Biochemist: What is the target, and where does the binder sit?

Structural biologist: It is a thioredoxin family protein from Comamonas, possibly a single domain. A nanobody covers a site of exposed loops, strands and neighbouring helices. Both the complexes and the binding outcomes are computed, not measured.

Biochemist: The target sequence is: MSMGTRPGTTLWQPITDCADLQTRLPSAPTALVLWGGTHCGVCQAIAPRLAAMAAEHFPQLPLLYVDCQATPAACAQYGVFTLPVLRLYVNGHSALEYARAFGVAQVQQEVAAVLARLAALED

The starting nanobody, numbered sequentially rather than by an antibody scheme, is: EVQLVESGGGLVQPGGSLRLSCAASGRTFSIYQVGWFRQAPGKGRELVASIKIDNGDTYYPDSVEGRFTISRDNAKRMVYLQMNSLRAEDTAVYYCAARVRISKYRDDAYWGQGTQVTVSS

Modelled complex:
């Protein structure tokens, strides 16, 4: 019996190299990416709340975090023009985008709807 | 297709001011957000200001808040960056970039060639 990743536990994986993000997004069926920064109070406040929501409702959804002060090239390359930005990617394409101010409940509802539509297409 | 051309860079003393211009041409009707980015030697590009074309909403990171002002003139297809109280650490190549809506699920970004700003005594 192999026990790699705990079921229902989801953590932000930091992205520190733009090339890593460029490789991972096209390869992942879905991914939730948060662009933030250490000097962004809204980013710091919402990140743990989003992670808790995703761990409960979307445990298989990868969560990627980009710090735009530490890795500014990744933010520029992906056209991040404000902070925070949250995007749901589907097969490397942005399906949902939120900027500056947004609610966790809104994100939960809209992500669930996209994932449900994707699951229906696979049937 | 969108082309962006920056102008207005140059040499300025600390405490001085410069105004950068970004001229957009091509299929500009699809541009919905414009930003100014800068790249200091040995560093990646970083955002310094952005503006939404439809409603004029602006964003500034803390490092330039109160010193830089982005503005637009939609009729002339121009976006400007007024830079005041310049410091040596503002020395960089400044790029104008535009976000273009391709479809409901896809955006692209277009970049200018950059204009040099040097803040030195």
């Amino acid at each position: 019996m192999s026990m790699g990743t705990r079921p229902g536990t989801t953590l932000w994986q930091p992205i520190t190299d733009c090339a890593d993000l460029q490789t991972r997004l096209p390869s992942a069926p879905t991914a939730l990416v948060l662009w933030g920064g250490t000097h962004c109070g809204v980013c710091q406040a919402i990140a743990p709340r989003l992670a808790a929501m995703a761990a409960e409702h979307f445990p298989q959804l990868p969560l990627l975090y980009v710090d735009c002060q530490a890795t500014p090239a990744a933010c520029a390359q992906y056209g991040v023009f404000t902070l925070p930005v949250l995007r749901l990617y589907v097969n490397g394409h942005s399906a949902l985008e939120y900027a500056r101010a947004f609610g966790v409940a809104q994100v939960q509802q809209e992500v669930a709807a996209v994932l449900a539509r994707l699951a229906a297409l696979e049937d | 297709e969108v082309q962006l051309v920056e102008s207005g860079g140059g040499l300025v003393q600390p405490g001085g001011s410069l105004r950068l211009s970004c001229a957009a041409s091509g299929r500009t009707f699809s541009i919905y957000q414009v930003g100014w980015f800068r790249q200091a030697p040995g560093k990646g590009r970083e955002l310094v200001a952005s503006i939404k074309i439809d409603n004029g909403d602006t964003y500034y990171p803390d490092s330039v808040e109160g010193r830089f002002t982005i503005s637009r003139d939609n009729a002339k297809r121009m976006v400007y960056l007024q830079m005041n109280s310049l410091r040596a650490e503002d020395t960089a190549v400044y790029y104008c970039a535009a976000r273009v809506r391709i479809s409901k699920y896809r955006d692209d970004a277009y970049w200018g060639q950059g204009t040099q700003v040097t803040v030195s005594s």

What holds them together?

Structural biologist: The binder's Gln33, Phe37, Leu47, Ser50, Ala97 and Arg99 surround target Phe81. CDR2 lies by target Arg100, and CDR3 by the strand carrying target Glu97. From here, residues belong to the binder unless I call them the target's.

Biochemist: What do K52F, R106L and A109T do in the first round?

Structural biologist: They give a large predicted gain and make the new working design. None of the old residues had a steady contact. Now Phe52 in CDR2 packs against target Ala99 and Arg100, while in CDR3 Leu106 meets target His93 and Thr109 meets target Phe81. Asp54 also pairs with target Arg100. Added packing may help, though the edits share the credit.

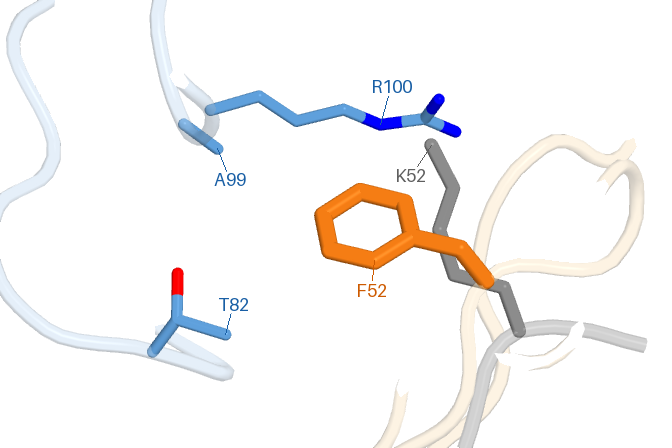
K52F beside target Thr82, Ala99 and Arg100, with the old side chain gray, the new one orange and target residues blue. In every panel, a dashed line is a polar contact in that particular model; the text counts only contacts that most of the models share.

Biochemist: And N55D with D107F?

Structural biologist: A predicted gain, so both are carried forward. Asn55 only grazed target Arg100, whereas Asp55 forms a salt bridge with it. Asp107 had a backbone hydrogen bond to target Ser94 but sat near the like charge of target Glu97, against which Phe107 now packs. Both edits plausibly improve the charge match.

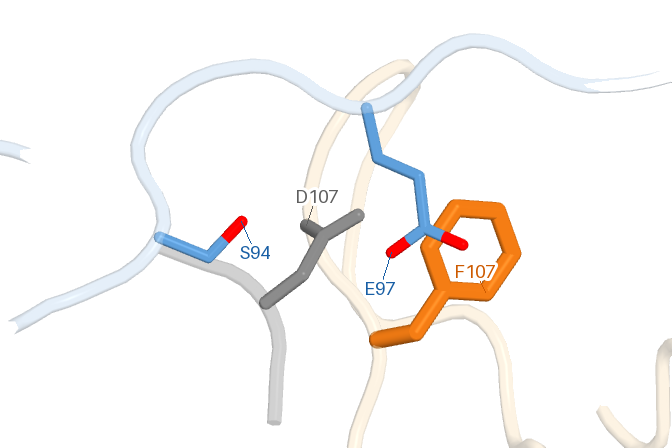
D107F with target Ser94 and Glu97.

Biochemist: What about G35Y and Y59G?

Structural biologist: The prediction is a large loss, with no reliable pose. Gly35 in CDR1 lay at the edge of target Phe81, where tyrosine may not fit. Glycine at 59 removes the ring that rested on target Thr82 and Leu83.

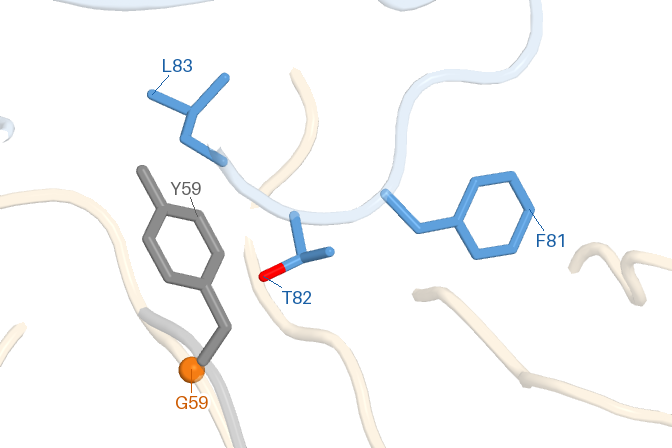
Y59G laid onto the earlier pose, with target Phe81, Thr82 and Leu83.

Biochemist: How do A97Q and Y105S fare?

Structural biologist: They bring a large predicted loss, and the binder cannot be placed confidently. Glutamine may crowd target Phe81 where Ala97 fitted. Serine is probably too short to replace Tyr105, which packed on target Leu96 and hydrogen-bonded to target Glu110.

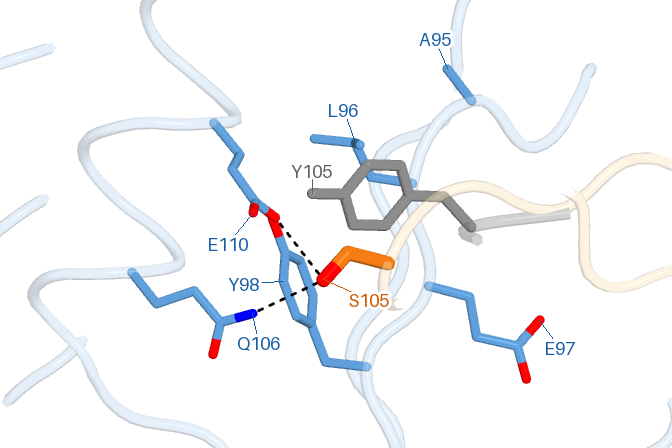
Y105S with target Ala95 through Tyr98, Gln106 and Glu110.

Biochemist: Next, Y32W and D57Q?

Structural biologist: Predicted binding is essentially unchanged, so the working design stays. Trp32 in CDR1 packs on target Ala99, which tyrosine only brushed. Position 57 hardly reaches target Arg100 with either side chain. Both positions seem peripheral.

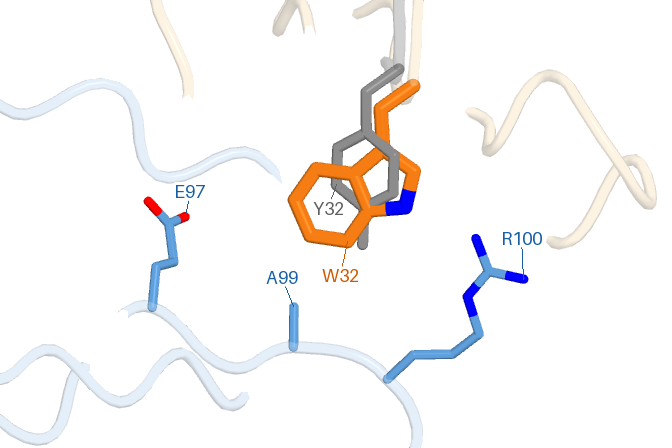
Y32W with target Glu97, Ala99 and Arg100.

Biochemist: What happens with S50D, F52Y and Y105T?

Structural biologist: A large predicted loss follows. Asp50 trades serine's hydrogen bond to the target Phe81 backbone for bonds to target Thr82. Tyr52 keeps target Arg100 but leaves target Thr82. Thr105 touches only target Ala95, giving up target Leu96 and Glu110, and Lys104 loses its salt bridge to that glutamate. The new bonds apparently cannot compensate.

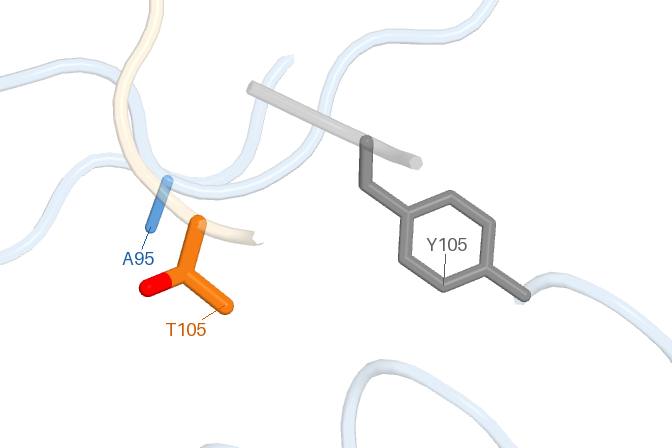
Y105T with target Ala95, the old binder laid onto the new pose.

Biochemist: And Q33V, D55Y and R99Q?

Structural biologist: Together they produce a large predicted loss. Val33 and Gln99 still touch target Phe81, and Gln99 bonds to the target Gly79 backbone. But Arg99's salt bridge to target Glu97 goes, as do those from positions 54 and 55 to target Arg100. Although Asp57 picks up that arginine, the net loss of charge pairing may be the cost.

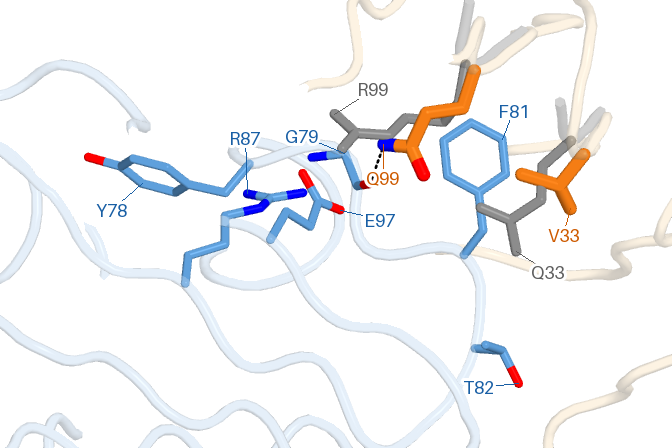
R99Q and Q33V with target Tyr78, Gly79, Phe81, Thr82, Arg87 and Glu97.

Biochemist: What comes of F52D with R99H?

Structural biologist: A large predicted loss, without a dependable pose. Aspartate removes the ring lying against target Thr82 and Arg100. Histidine, shorter than arginine and mostly neutral, is unlikely to keep the salt bridge to target Glu97.

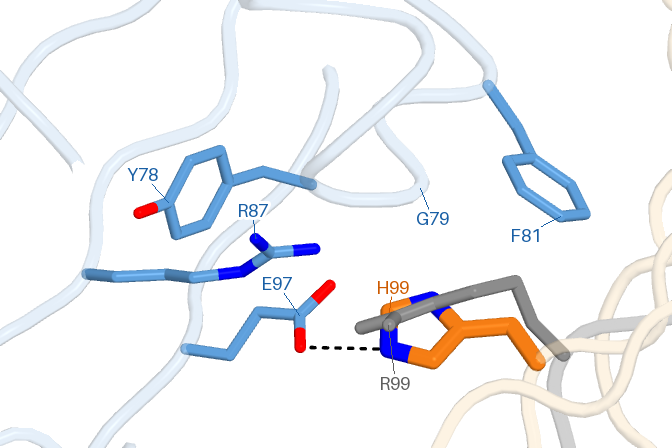
R99H with target Tyr78, Gly79, Phe81, Arg87 and Glu97.

Biochemist: How about Q33E and L106T?

Structural biologist: This round shows a predicted loss. Glu33 stays against target Phe81 and adds hydrogen bonds to target Thr82, while Thr106 packs on target Ala95, which leucine only skimmed in the working design. However, Ser50 loses its bond to the target Phe81 backbone, and Tyr59 leaves target Thr82 and Leu83. The new bonds may disturb a better arrangement.

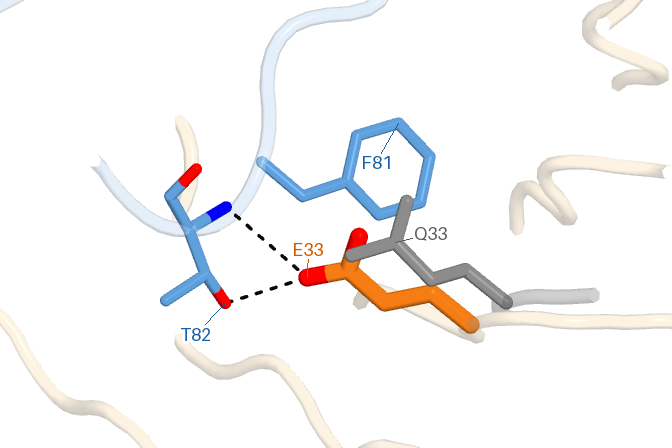
Q33E with target Phe81 and Thr82.

Biochemist: And two tryptophans, D55W and A97W?

Structural biologist: The result is a large predicted loss, and no pose is trustworthy. Trp55 cannot form aspartate's salt bridge to target Arg100. Trp97, like glutamine earlier, may overfill the space beside target Phe81, though neither appears as a lone edit.

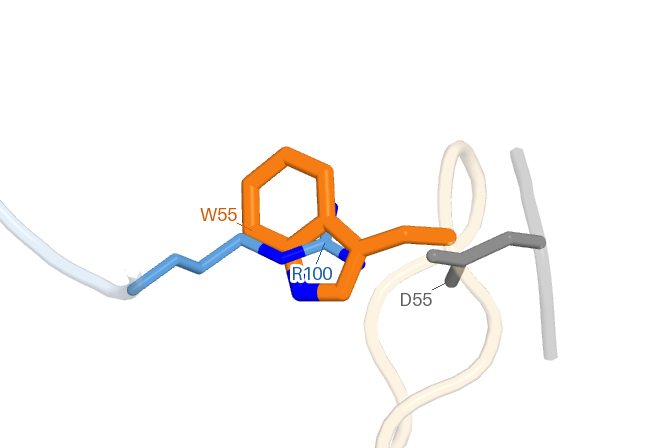
D55W laid onto the earlier pose, with target Arg100.

Biochemist: F52K and L106R restore two starting residues. What follows?

Structural biologist: Little predicted change, and neither is kept. Lys52 has no steady contact, while Arg106 packs on target His93. Target Arg100 lets go of Asp54 and Asp55 and engages Asp57, Thr58 and Tyr59 instead. So Phe52 and Leu106 appear dispensable as a pair here, perhaps because CDR2 has another way to hold that arginine.

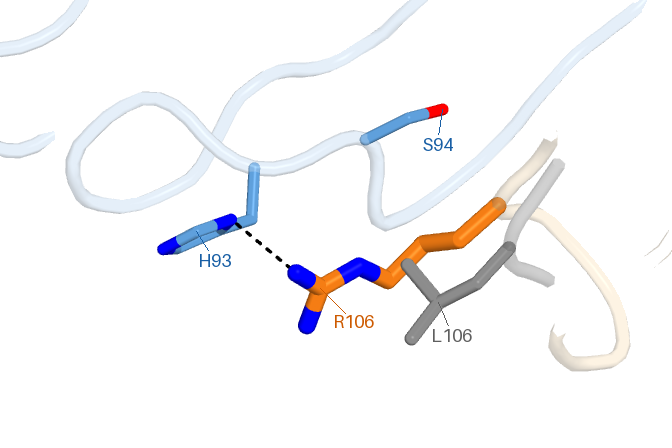
L106R with target His93 and Ser94, the old binder laid onto the new pose.

Biochemist: What of D54I, D57E and F107H?

Structural biologist: The prediction stays about level, leaving the working design as it is. Ile54 gives up the salt bridge to target Arg100, but Glu57 makes one. His107 packs on target Glu97 as phenylalanine did, and hydrogen-bonds to target Ser94. Lys104 loses its pairing with target Glu110. The exchanges seem to cancel.

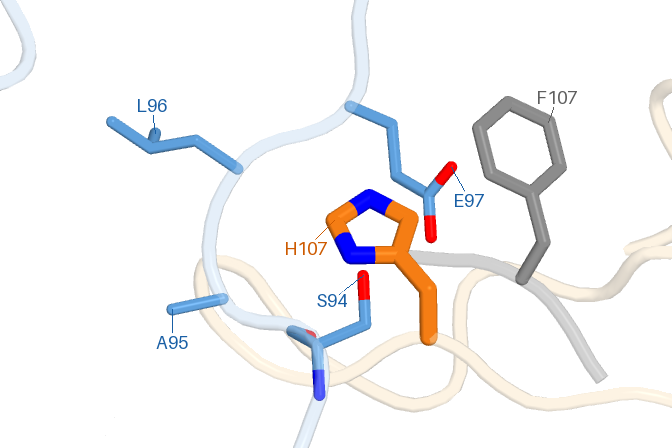
F107H with target Ser94 through Glu97.

Biochemist: And F52L with F107M?

Structural biologist: That pair gives a large predicted loss. Leu52 keeps target Arg100 but loses target Thr82, and Met107 still packs on target Glu97. Elsewhere, Tyr59 leaves target Leu83 and Lys104 leaves target Glu110. The previous round absorbs those same two losses, so the contacts do not explain a drop this size.

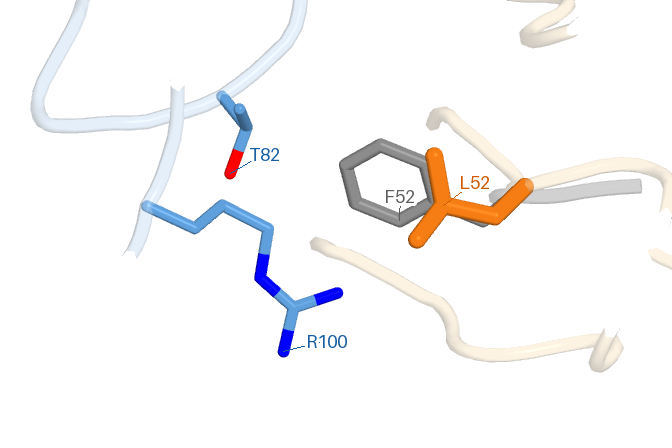
F52L with target Thr82 and Arg100.

Biochemist: How do Y59K, R99F and L106T turn out?

Structural biologist: As a large predicted loss, with the pose uncertain. Lysine replaces the ring on target Thr82 and Leu83, and Phe99 has no charge to pair with target Glu97. Leu106 made little contact, so I suspect the other two edits, without being able to separate them.

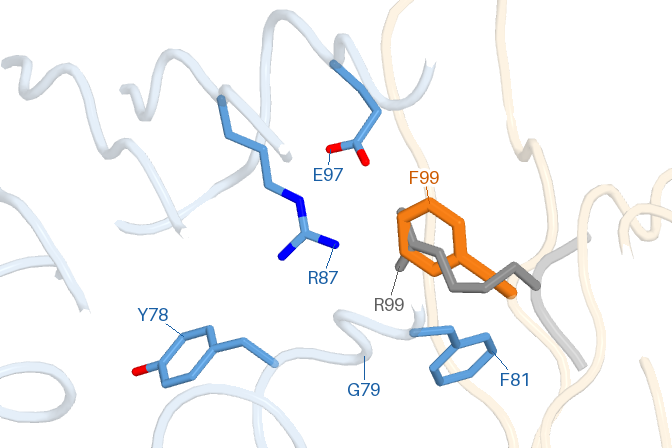
R99F with target Tyr78, Gly79, Phe81, Arg87 and Glu97.

Biochemist: What do F52I and Y105R give?

Structural biologist: No real predicted change, so they are not adopted. Arg105 keeps tyrosine's packing on target Leu96, adds target Tyr98 and a backbone hydrogen bond with target Glu97, and forms a salt bridge to target Glu110. Ile52 touches target Arg100 but not target Thr82. One edit may offset the other.

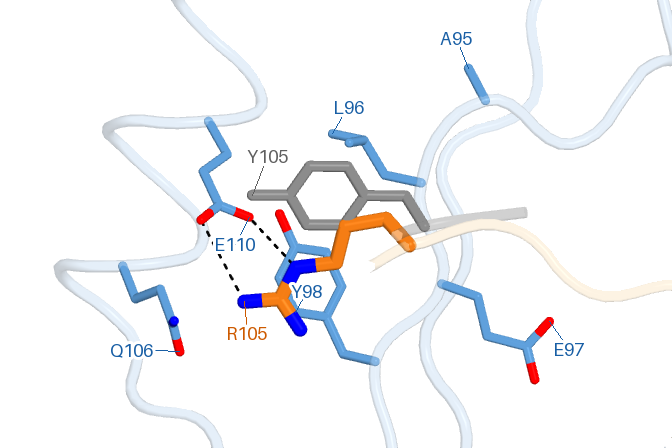
Y105R with target Ala95 through Tyr98, Gln106 and Glu110.

Biochemist: And Y32D with Y105R?

Structural biologist: Here there is a predicted gain, and both enter the working design. Arg105 makes the same contacts as in the previous round, plus a hydrogen bond to target Gln106. Its long chain can pack along the strand while its charged tip meets the glutamate. Tyr32 only brushed the target and Asp32 has no steady contact, so arginine is the likelier contributor, although it is not isolated.

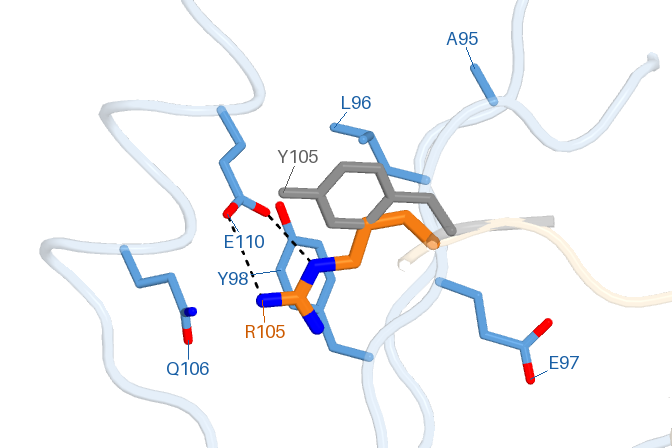
Y105R beside target Ala95 through Tyr98, Gln106 and Glu110.

Biochemist: What about F52K with L106T?

Structural biologist: They lead to a large predicted loss. Lys52 gives up target Thr82 and Arg100, and Thr106 loses the contact leucine now has with target Ala95. Target Arg100 again switches from Asp54 and Asp55 to Asp57, Thr58 and Tyr59. That switch was tolerated alongside Arg106, so the effect of lysine may depend on position 106 or the changed background.

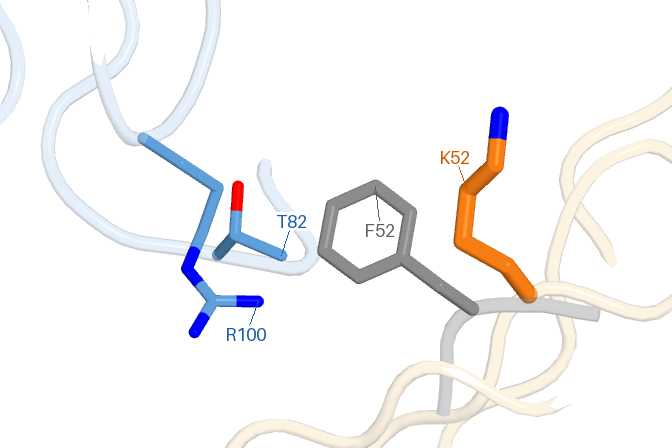
F52K with target Thr82 and Arg100.

Biochemist: And S50K, R105T and F107H?

Structural biologist: A large predicted loss, with no convincing pose. Lysine may be too long for Ser50's place against target Phe81, and threonine cannot reproduce Arg105's salt bridge to target Glu110. Histidine replaces the ring on target Glu97, but was tolerated in an earlier combination, making it less suspect.

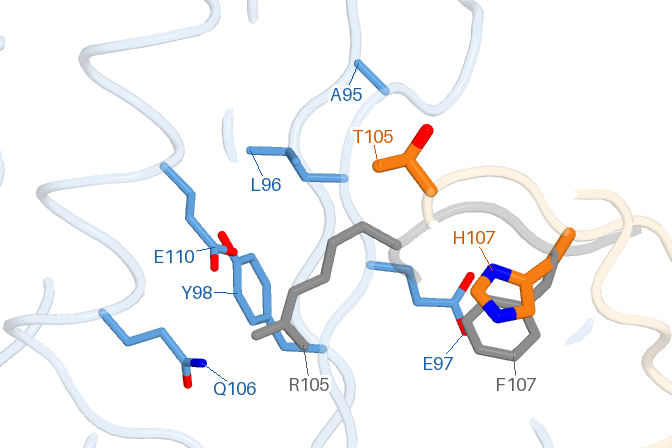
R105T and F107H laid onto the earlier pose, with target Ala95 through Tyr98, Gln106 and Glu110.

Biochemist: Which design is best overall?

Structural biologist: The one carrying Y32D, K52F, N55D, Y105R, R106L, D107F and A109T, a large predicted gain over the start with a confidently modelled interface. Its sequence is: EVQLVESGGGLVQPGGSLRLSCAASGRTFSIDQVGWFRQAPGKGRELVASIFIDDGDTYYPDSVEGRFTISRDNAKRMVYLQMNSLRAEDTAVYYCAARVRISKRLFDTYWGQGTQVTVSS

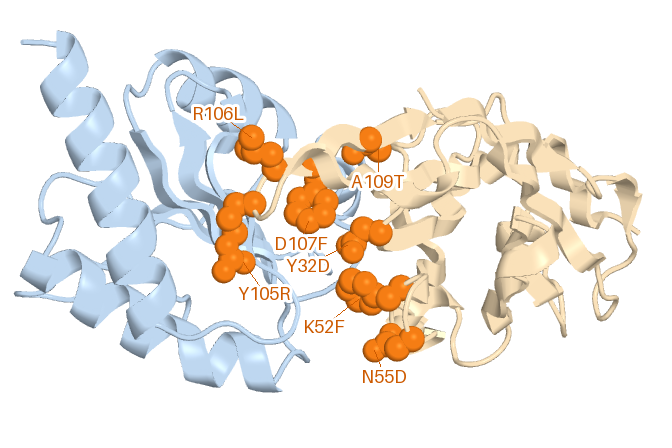
The final complex, target pale blue and binder pale orange, with side chains that differ from the start as orange spheres.

Biochemist: So what does this target want from a binder?

Structural biologist: The predictions favor a close fit around target Phe81, built from Gln33, Phe37, Leu47 and Thr109, with small residues at 35, 50 and 97. They favor Tyr59 against target Thr82 and Leu83, and CDR2 acids around target Arg100, where the exact position is flexible. Phe52 fits there too, though alternatives depend on context.

In CDR3, they favor Arg99 paired with target Glu97, Lys104 and Arg105 paired with target Glu110, and an uncharged ring at 107. The things to avoid, judging from combined edits, are bulk beside target Phe81, short side chains at 105, losing Tyr59 or Arg99, and an acid facing target Glu97.